A nanobody against a HIT domain-containing protein from Kribbella

The surface this nanobody covered was mostly loop: an acidic stretch, a proline-bearing turn and a tyrosine just past a helix, with a little nonpolar strand among them. The target was a HIT domain-containing protein from Kribbella. All the structures and outcomes I describe came from computation, and none from an experiment.

Target sequence: MPALDPCPFCTRIAEPSELPRSATAAVVADAYPRTPGHLLVVPLSHVGDYFAVPPNVKAEMWALVDSARSHLLANYRPDGWTVRINIGDVAGQTVDHAHIHVVPHYTSRTGNTPDENTPEETCVRSG

Starting nanobody: DVQLQASGGGSVQAGGSLRLSCVASQNTLILGDAGWYRQVPGSQRERVALIWGPNTDYAGSVEGRFTISRDNAKNSIYLQMNNLKPEDSAVYYCRALYLGIYWGQGTQVTVSS

The two are predicted to dock like this:
Amino acid sequence: MPALDPCPFCTRIAEPSELPRSATAAVVADAYPRTPGHLLVVPLSHVGDYFAVPPNVKAEMWALVDSARSHLLANYRPDGWTVRINIGDVAGQTVDHAHIHVVPHYTSRTGNTPDENTPEETCVRSG
Amino acid sequence: DVQLQASGGGSVQAGGSLRLSCVASQNTLILGDAGWYRQVPGSQRERVALIWGPNTDYAGSVEGRFTISRDNAKNSIYLQMNNLKPEDSAVYYCRALYLGIYWGQGTQVTVSS
Repeated sequence: MPALDPCPFCTRIAEPSELPRSATAAVVADAYPRTPGHLLVVPLSHVGDYFAVPPNVKAEMWALVDSARSHLLANYRPDGWTVRINIGDVAGQTVDHAHIHVVPHYTSRTGNTPDENTPEETCVRSG
Repeated sequence: DVQLQASGGGSVQAGGSLRLSCVASQNTLILGDAGWYRQVPGSQRERVALIWGPNTDYAGSVEGRFTISRDNAKNSIYLQMNNLKPEDSAVYYCRALYLGIYWGQGTQVTVSS
């Protein structure tokens, strides 16, 4: 059972969901999505450090990354993807429950996309 | 099962206004992403307006005329459509992502010249 500290991912996993899941991991929607369709893949057990996740659970998590993408393609038209793990607070991990970000990206049909207008972390862009 | 109910469509003359509403049967519209799409017969469904967290985005053809908003207490999103044009005529659909990807049934908007 997860700890009693309020973990938003443990709470989310306990809710009935139509998003993909496996025996040891689940897809959940990000509560603060960077782009429309931003999903997370999380282990069902509360393990804070990705490196401490058991190998069989990691394998199921990575299979669910593919499932998360496939689930979105029916209803979203992404043109690209960021798949990222932030491990440790100095690397940007803000929830102490391991999670893989699956972030879809879209070419602008009007010249604007949500990620192009976000002020933080367009770090590869210069002048 | 989560249900989205879209309403507020109708007929108006060009220059008029309509407000579409989309209500979810569960807390589906809180915190996740949601949006409005539209479709004319024989065309692909097109994005009209999206809302995710504090962010919004609009199709260029509606920017400045349409406003998407969310009311978490009512588990609803809205599309305020001002200065309507005949090319805005379509079936409008709401969509939400939370515990799944959910679509509402369409609501017809017809704008006459």

I number each chain sequentially, without an antibody numbering scheme. At the start, the binder's D33, L50 and W52 gathered around target P36. Its CDR3 reached from target E15, S17 and E18, across A29 and L39, to N75 and Y76. A script chose the substitutions, and each mutant was built on the current lead and compared with it.

We began with R to Y at position 95, which one would expect to bind far more weakly. In CDR3, the arginine had lain against target Y76 and hydrogen-bonded to it. With tyrosine, no reliable complex emerged. Perhaps a rigid ring could not reproduce the reach of that flexible side chain.

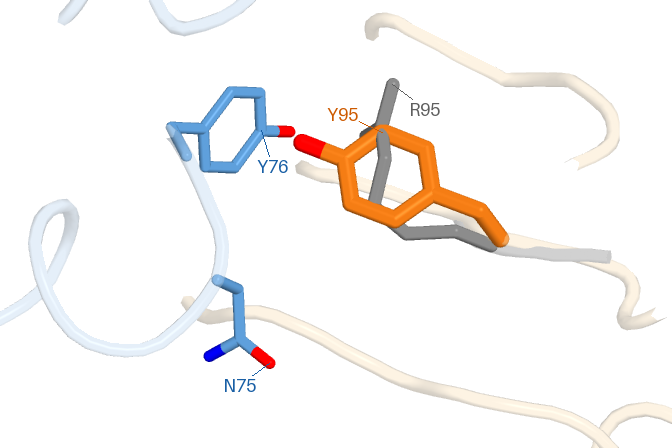
R to Y at position 95, overlaid on the earlier pose near target N75 and Y76, with the old side chain gray, the new one orange and target residues blue. Here and below, any dashes link polar atoms that lie close in one sampled model; the text counts only contacts that most of the models share.

The way I see it, Y to R at position 102 was a non-event for predicted binding. This CDR3 tyrosine had rested on target E18, and the arginine formed a salt bridge there as the pose shifted. The charge pair apparently only made up for the lost ring, so the tyrosine stayed.

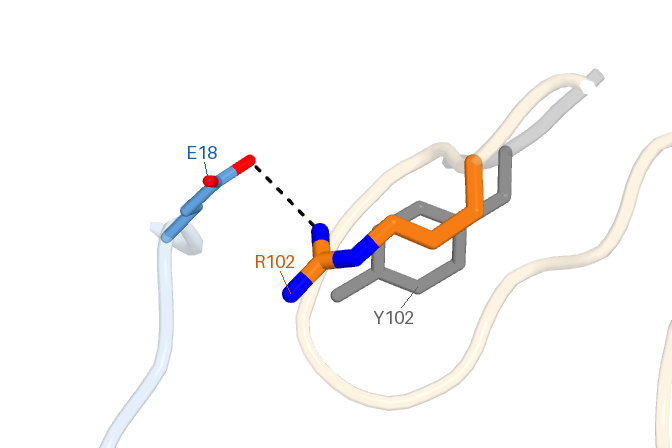
Y to R at position 102, beside target E18.

One mutant combined D to G at position 33, L to P at 97 and L to G at 99. Per the model, it probably lowered affinity sharply. Binder D33, in CDR1, had hydrogen-bonded to target Y76 and the G37 backbone. In CDR3, L97 had covered target A29, G37, L39 and Y76, while L99 had made backbone bonds to target S17 and E18. No dependable pose remained, and I could not divide the blame.

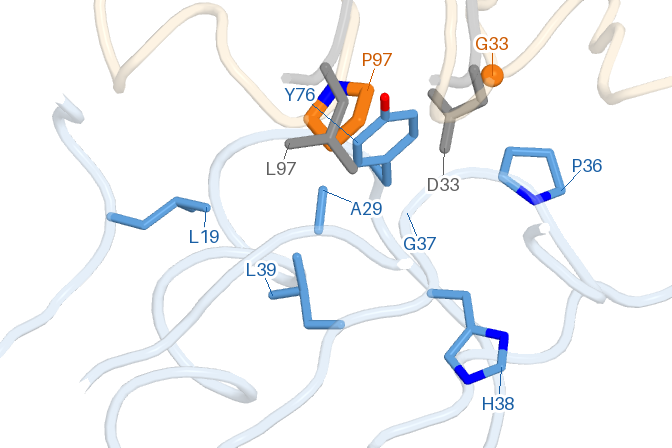
L to P at position 97 and D to G at 33, with target A29, P36, G37, L39 and Y76.

With Y to G at position 98, one would expect tighter binding, and this mutant became the current lead. The CDR3 tyrosine had leaned on target R12 and hydrogen-bonded to E15, whereas glycine only grazed L19 and A29. As the binder resettled, its R47 met target N112, while L50, L97 and W103 lost some packing. Those contacts hardly explained a gain. My inference was that glycine let the loop sit more comfortably.

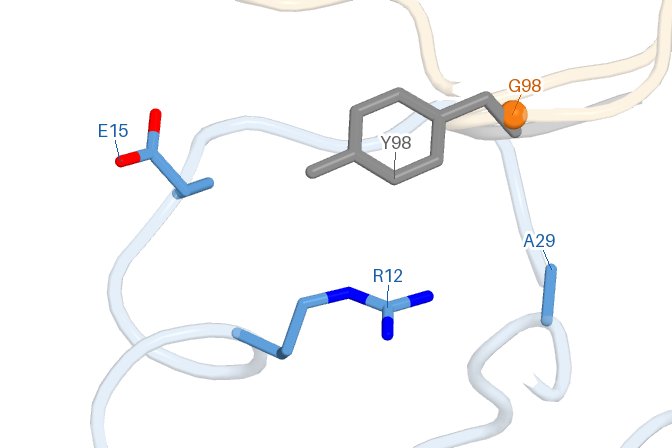
Y to G at position 98, near target R12, E15 and A29.

Next came T to S at position 28 with L to R at 99. As I see it, the pair was a gain for predicted binding, and it was carried forward. Position 28, in CDR1, made no lasting contact either way. Arginine kept the leucine's backbone bonds and added a salt bridge to target E15. The pose moved, costing binder R47 its contact with target N112 and binder R95 its hydrogen bond to Y76. This mutant alone could not say which substitution helped.

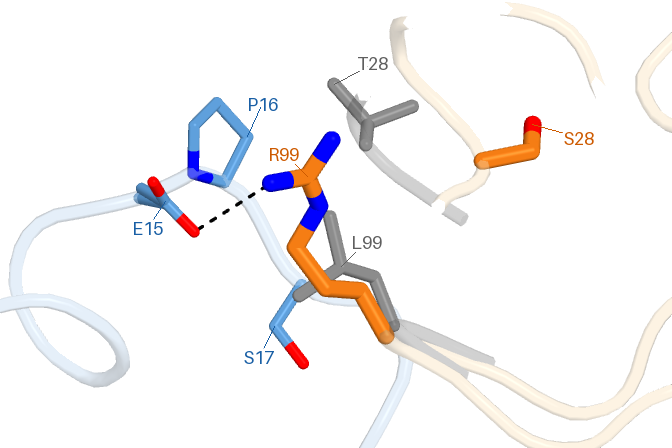
L to R at position 99 and T to S at 28, with target E15, P16 and S17.

Per the model, R to K at position 99 probably lowered affinity, so arginine stayed. Lysine kept the backbone bonds and the salt bridge to target E15, but no longer packed against that glutamate, and the pose shifted. Positive charge alone was apparently not enough.

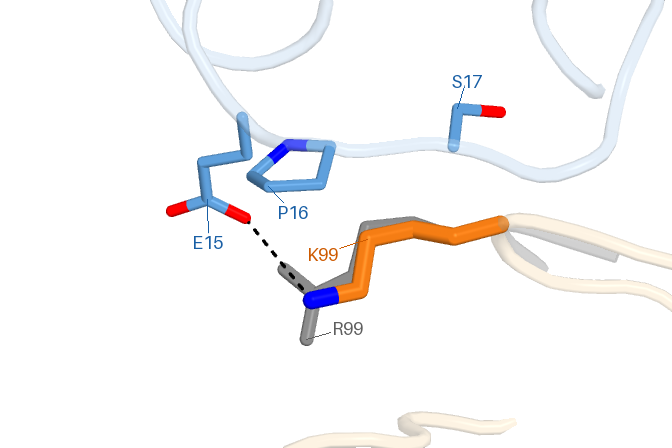
R to K at position 99, alongside target E15, P16 and S17.

One would expect L to E at position 50 to weaken binding greatly. The CDR2 leucine by now only brushed target P36, yet glutamate left no credible complex. A charge beside that nonpolar ring may have been costly to shield from water.

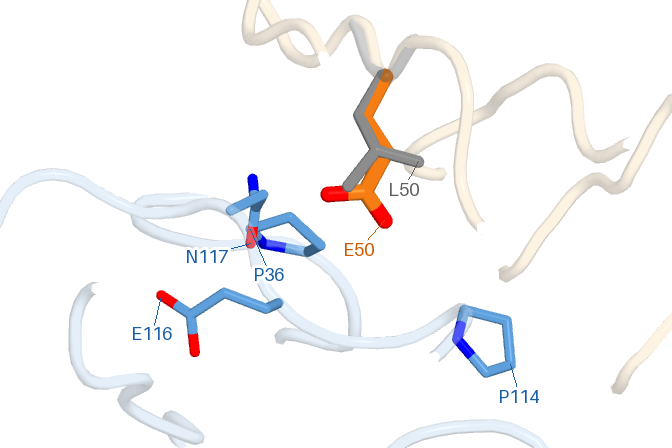
L to E at position 50, overlaid on the earlier pose near target P36, P114, E116 and N117.

To my eye, R to L at position 99 left predicted binding about the same, and the current lead stood. The salt bridge to target E15 vanished, but the backbone bonds to S17 and E18 survived the shift in pose, joined by one to L19. So the salt bridge looked dispensable. Since this mutant retained S28, the serine may have contributed to the earlier gain, although no contact showed how.

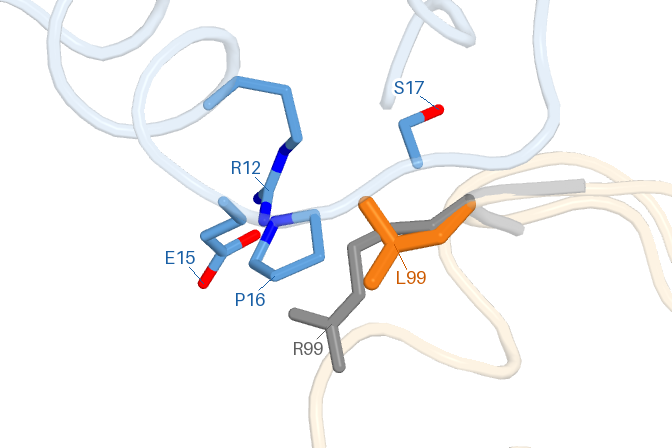
R to L at position 99, with target R12, E15, P16 and S17.

Per the model, L to K at position 50 probably cut affinity steeply. The light touch on target P36 gave way to no trustworthy pose. With both charges faring badly, I inferred that this spot preferred a nonpolar side chain.

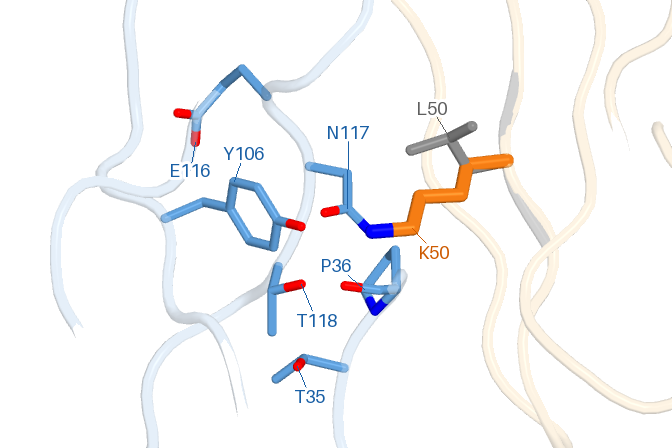
L to K at position 50, overlaid on the earlier pose near target T35, P36, Y106 and E116.

For G to L at position 100, one would expect much weaker binding. The CDR3 glycine had just skimmed target E18 and L19, and the mutant could not be placed with confidence. Leucine may have lacked room, or the loop may have needed a backbone bend that glycine adopts easily.

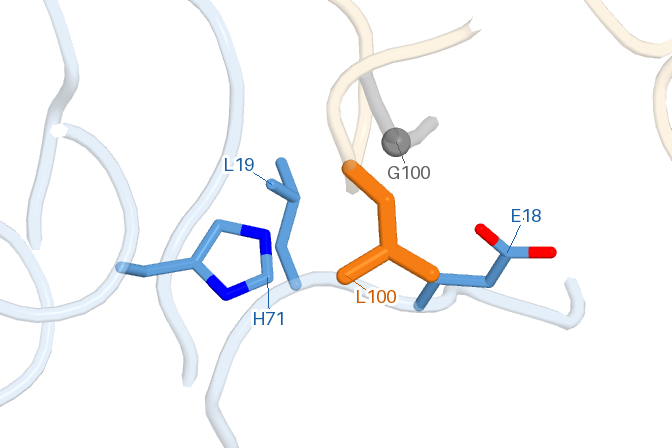
G to L at position 100, overlaid on the earlier pose near target E18, L19 and H71.

I read L to Y at position 50, together with I to L at 101, as a large loss for predicted binding. The old residues had touched target P36 and, from CDR3, target N75 and Y76. Neither replacement held a contact in the altered pose. Binder L97 also left target L39, and binder W103 lost its hydrogen bond to N75. Extra bulk at 50 or different branching at 101 could have been responsible.

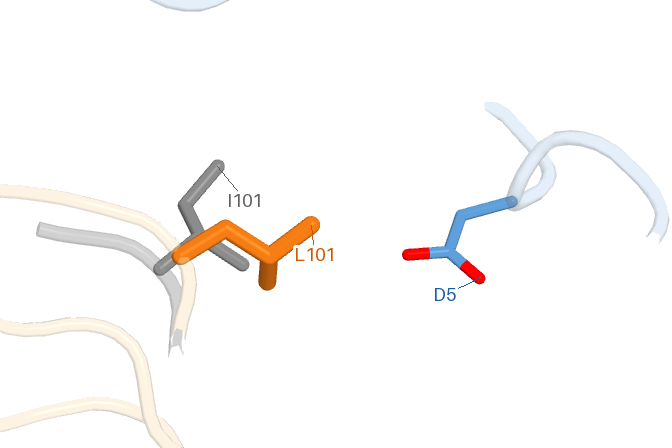
I to L at position 101, with the old binder overlaid on the new pose near target D5.

Another mutant paired I to N at position 101 with Y to M at 102, and per the model, affinity probably fell a long way. The isoleucine had sat against target N75 and Y76, while the tyrosine had only lightly met E18. No convincing pose was found. Position 102 had already tolerated arginine, so I suspected the loss of nonpolar packing at 101, without being able to isolate it.

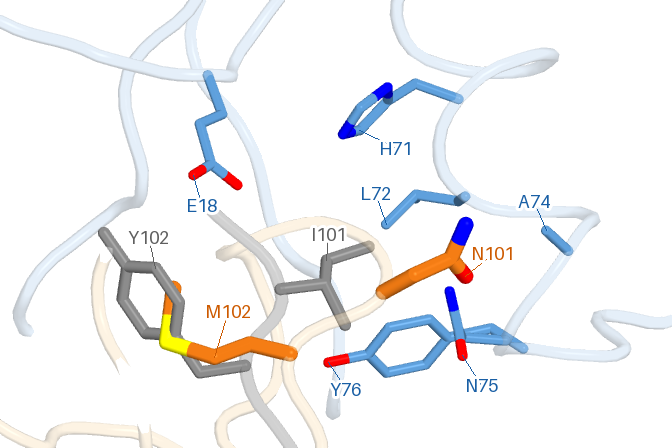
I to N at position 101 and Y to M at 102, overlaid on the earlier pose near target E18, H71, L72, N75 and Y76.

One would expect D to N at position 33, with G to T at 100, to bind far less tightly. The aspartate had nestled against target P36 and Y76, bonding to Y76 and the G37 backbone, and the glycine had lain near target E18 and L19. The complex became uncertain. Asparagine swaps an accepting oxygen for a donor group, but replacing G100 had already been costly by itself, so either change could explain this.

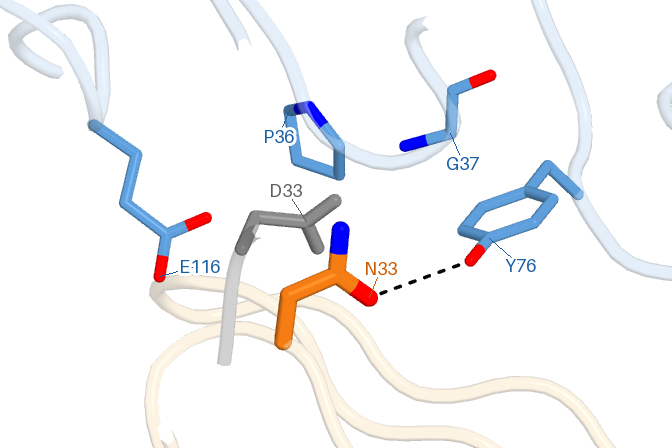
D to N at position 33, with target P36, G37, Y76 and E116.

Then came P to G at position 54, N to K at 55 and A to L at 59, all in CDR2. The way I see it, they were a gain for predicted binding, and the mutant became the current lead. None of the old residues had steadily touched the target, and of the new ones only K55 grazed target R34. But the pose shifted, so that binder S28 hydrogen-bonded to target E15 and binder L31 settled on target A29 and A31. The benefit seemed indirect, and no single substitution could claim it.

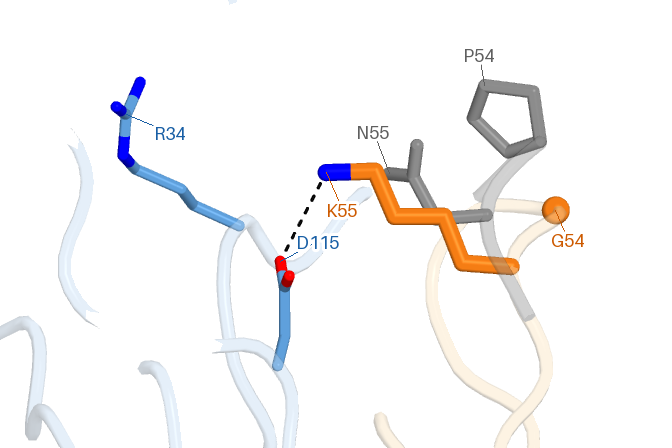
N to K at position 55 and P to G at 54, near target R34 and D115.

Per the model, W to I at position 52 probably reduced affinity severely. The CDR2 tryptophan had spread across target P33, T35 and P36 and hydrogen-bonded to the R34 backbone. Isoleucine kept none of this, the binder moved, and its L31 came away from target A29. The turn seemed to need a broad ring with a hydrogen-bond donor.

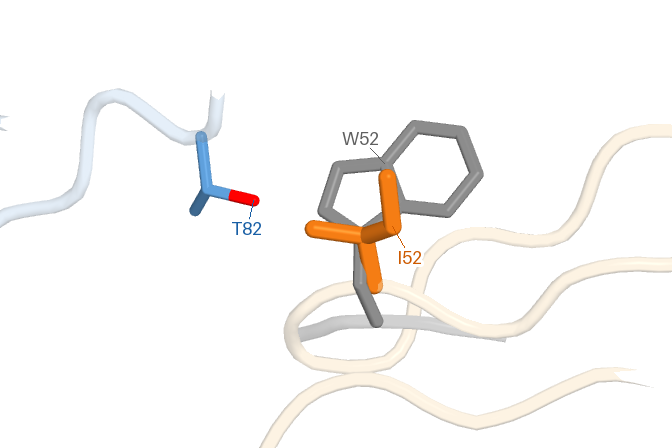
W to I at position 52, with the old binder overlaid on the new pose near target T82.

With G to H at position 98 and G to L at 100, one would expect a far weaker binder. The glycines had made only glancing contact with target E18, L19 and A29, and their replacement left no reliable pose. Leucine at 100 had done comparable harm alone, so this told us little about histidine.

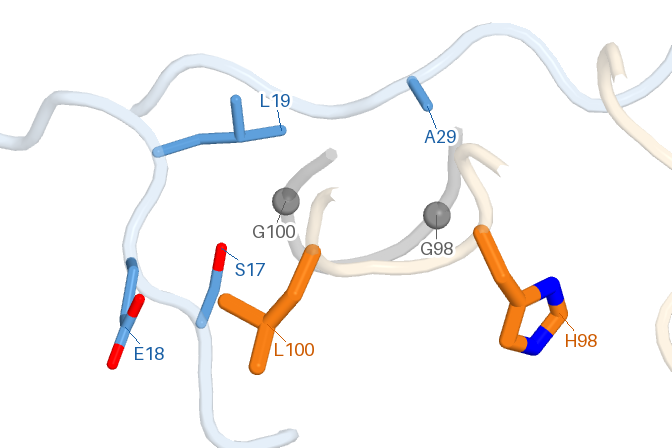
G to L at position 100 and G to H at 98, with target S17, E18, L19 and A29.

The best design overall was therefore the lead with the triple CDR2 change. It carried S28, G54, K55, L59, G98 and R99, had a confidently modelled interface, and was predicted to bind far better than the start.

Final nanobody: DVQLQASGGGSVQAGGSLRLSCVASQNSLILGDAGWYRQVPGSQRERVALIWGGKTDYLGSVEGRFTISRDNAKNSIYLQMNNLKPEDSAVYYCRALGRGIYWGQGTQVTVSS

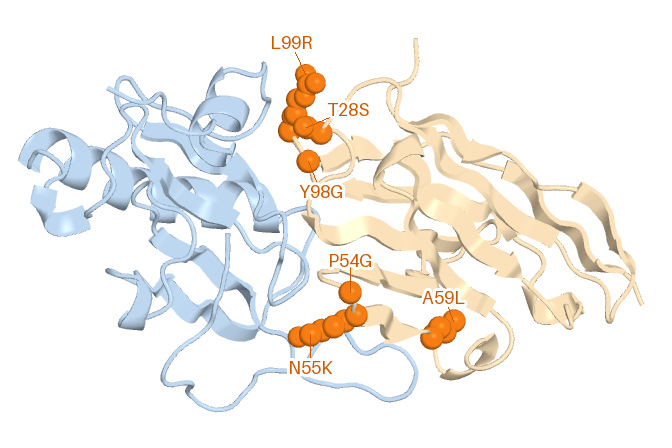
The whole final complex, with the target pale blue, the binder pale orange and side chains that differ from the start as orange spheres.

So what did this target want? On its P33 to P36 turn, the predictions favored the binder's tryptophan at 52 and leucine at 50. Around target N75 and Y76, they favored arginine at 95, supported by isoleucine at 101 and tryptophan at 103. Binder D33 bridged target G37 and Y76, while the nonpolar L31 and L97 met target A29. Positions 33, 97 and 101 were only changed in combination, and 31 and 103 never, so their case rested mainly on contacts.

Along the target's acidic loop, the predictions favored backbone pairing from binder position 99, with arginine or leucine there, glycines on both sides, and serine at 28 within reach of target E15. Added salt bridges brought no clear predicted benefit. The things to avoid were a charge at 50, tyrosine at 95 or 98, lysine at 99, loss of the ring at 52, and bulk at 100.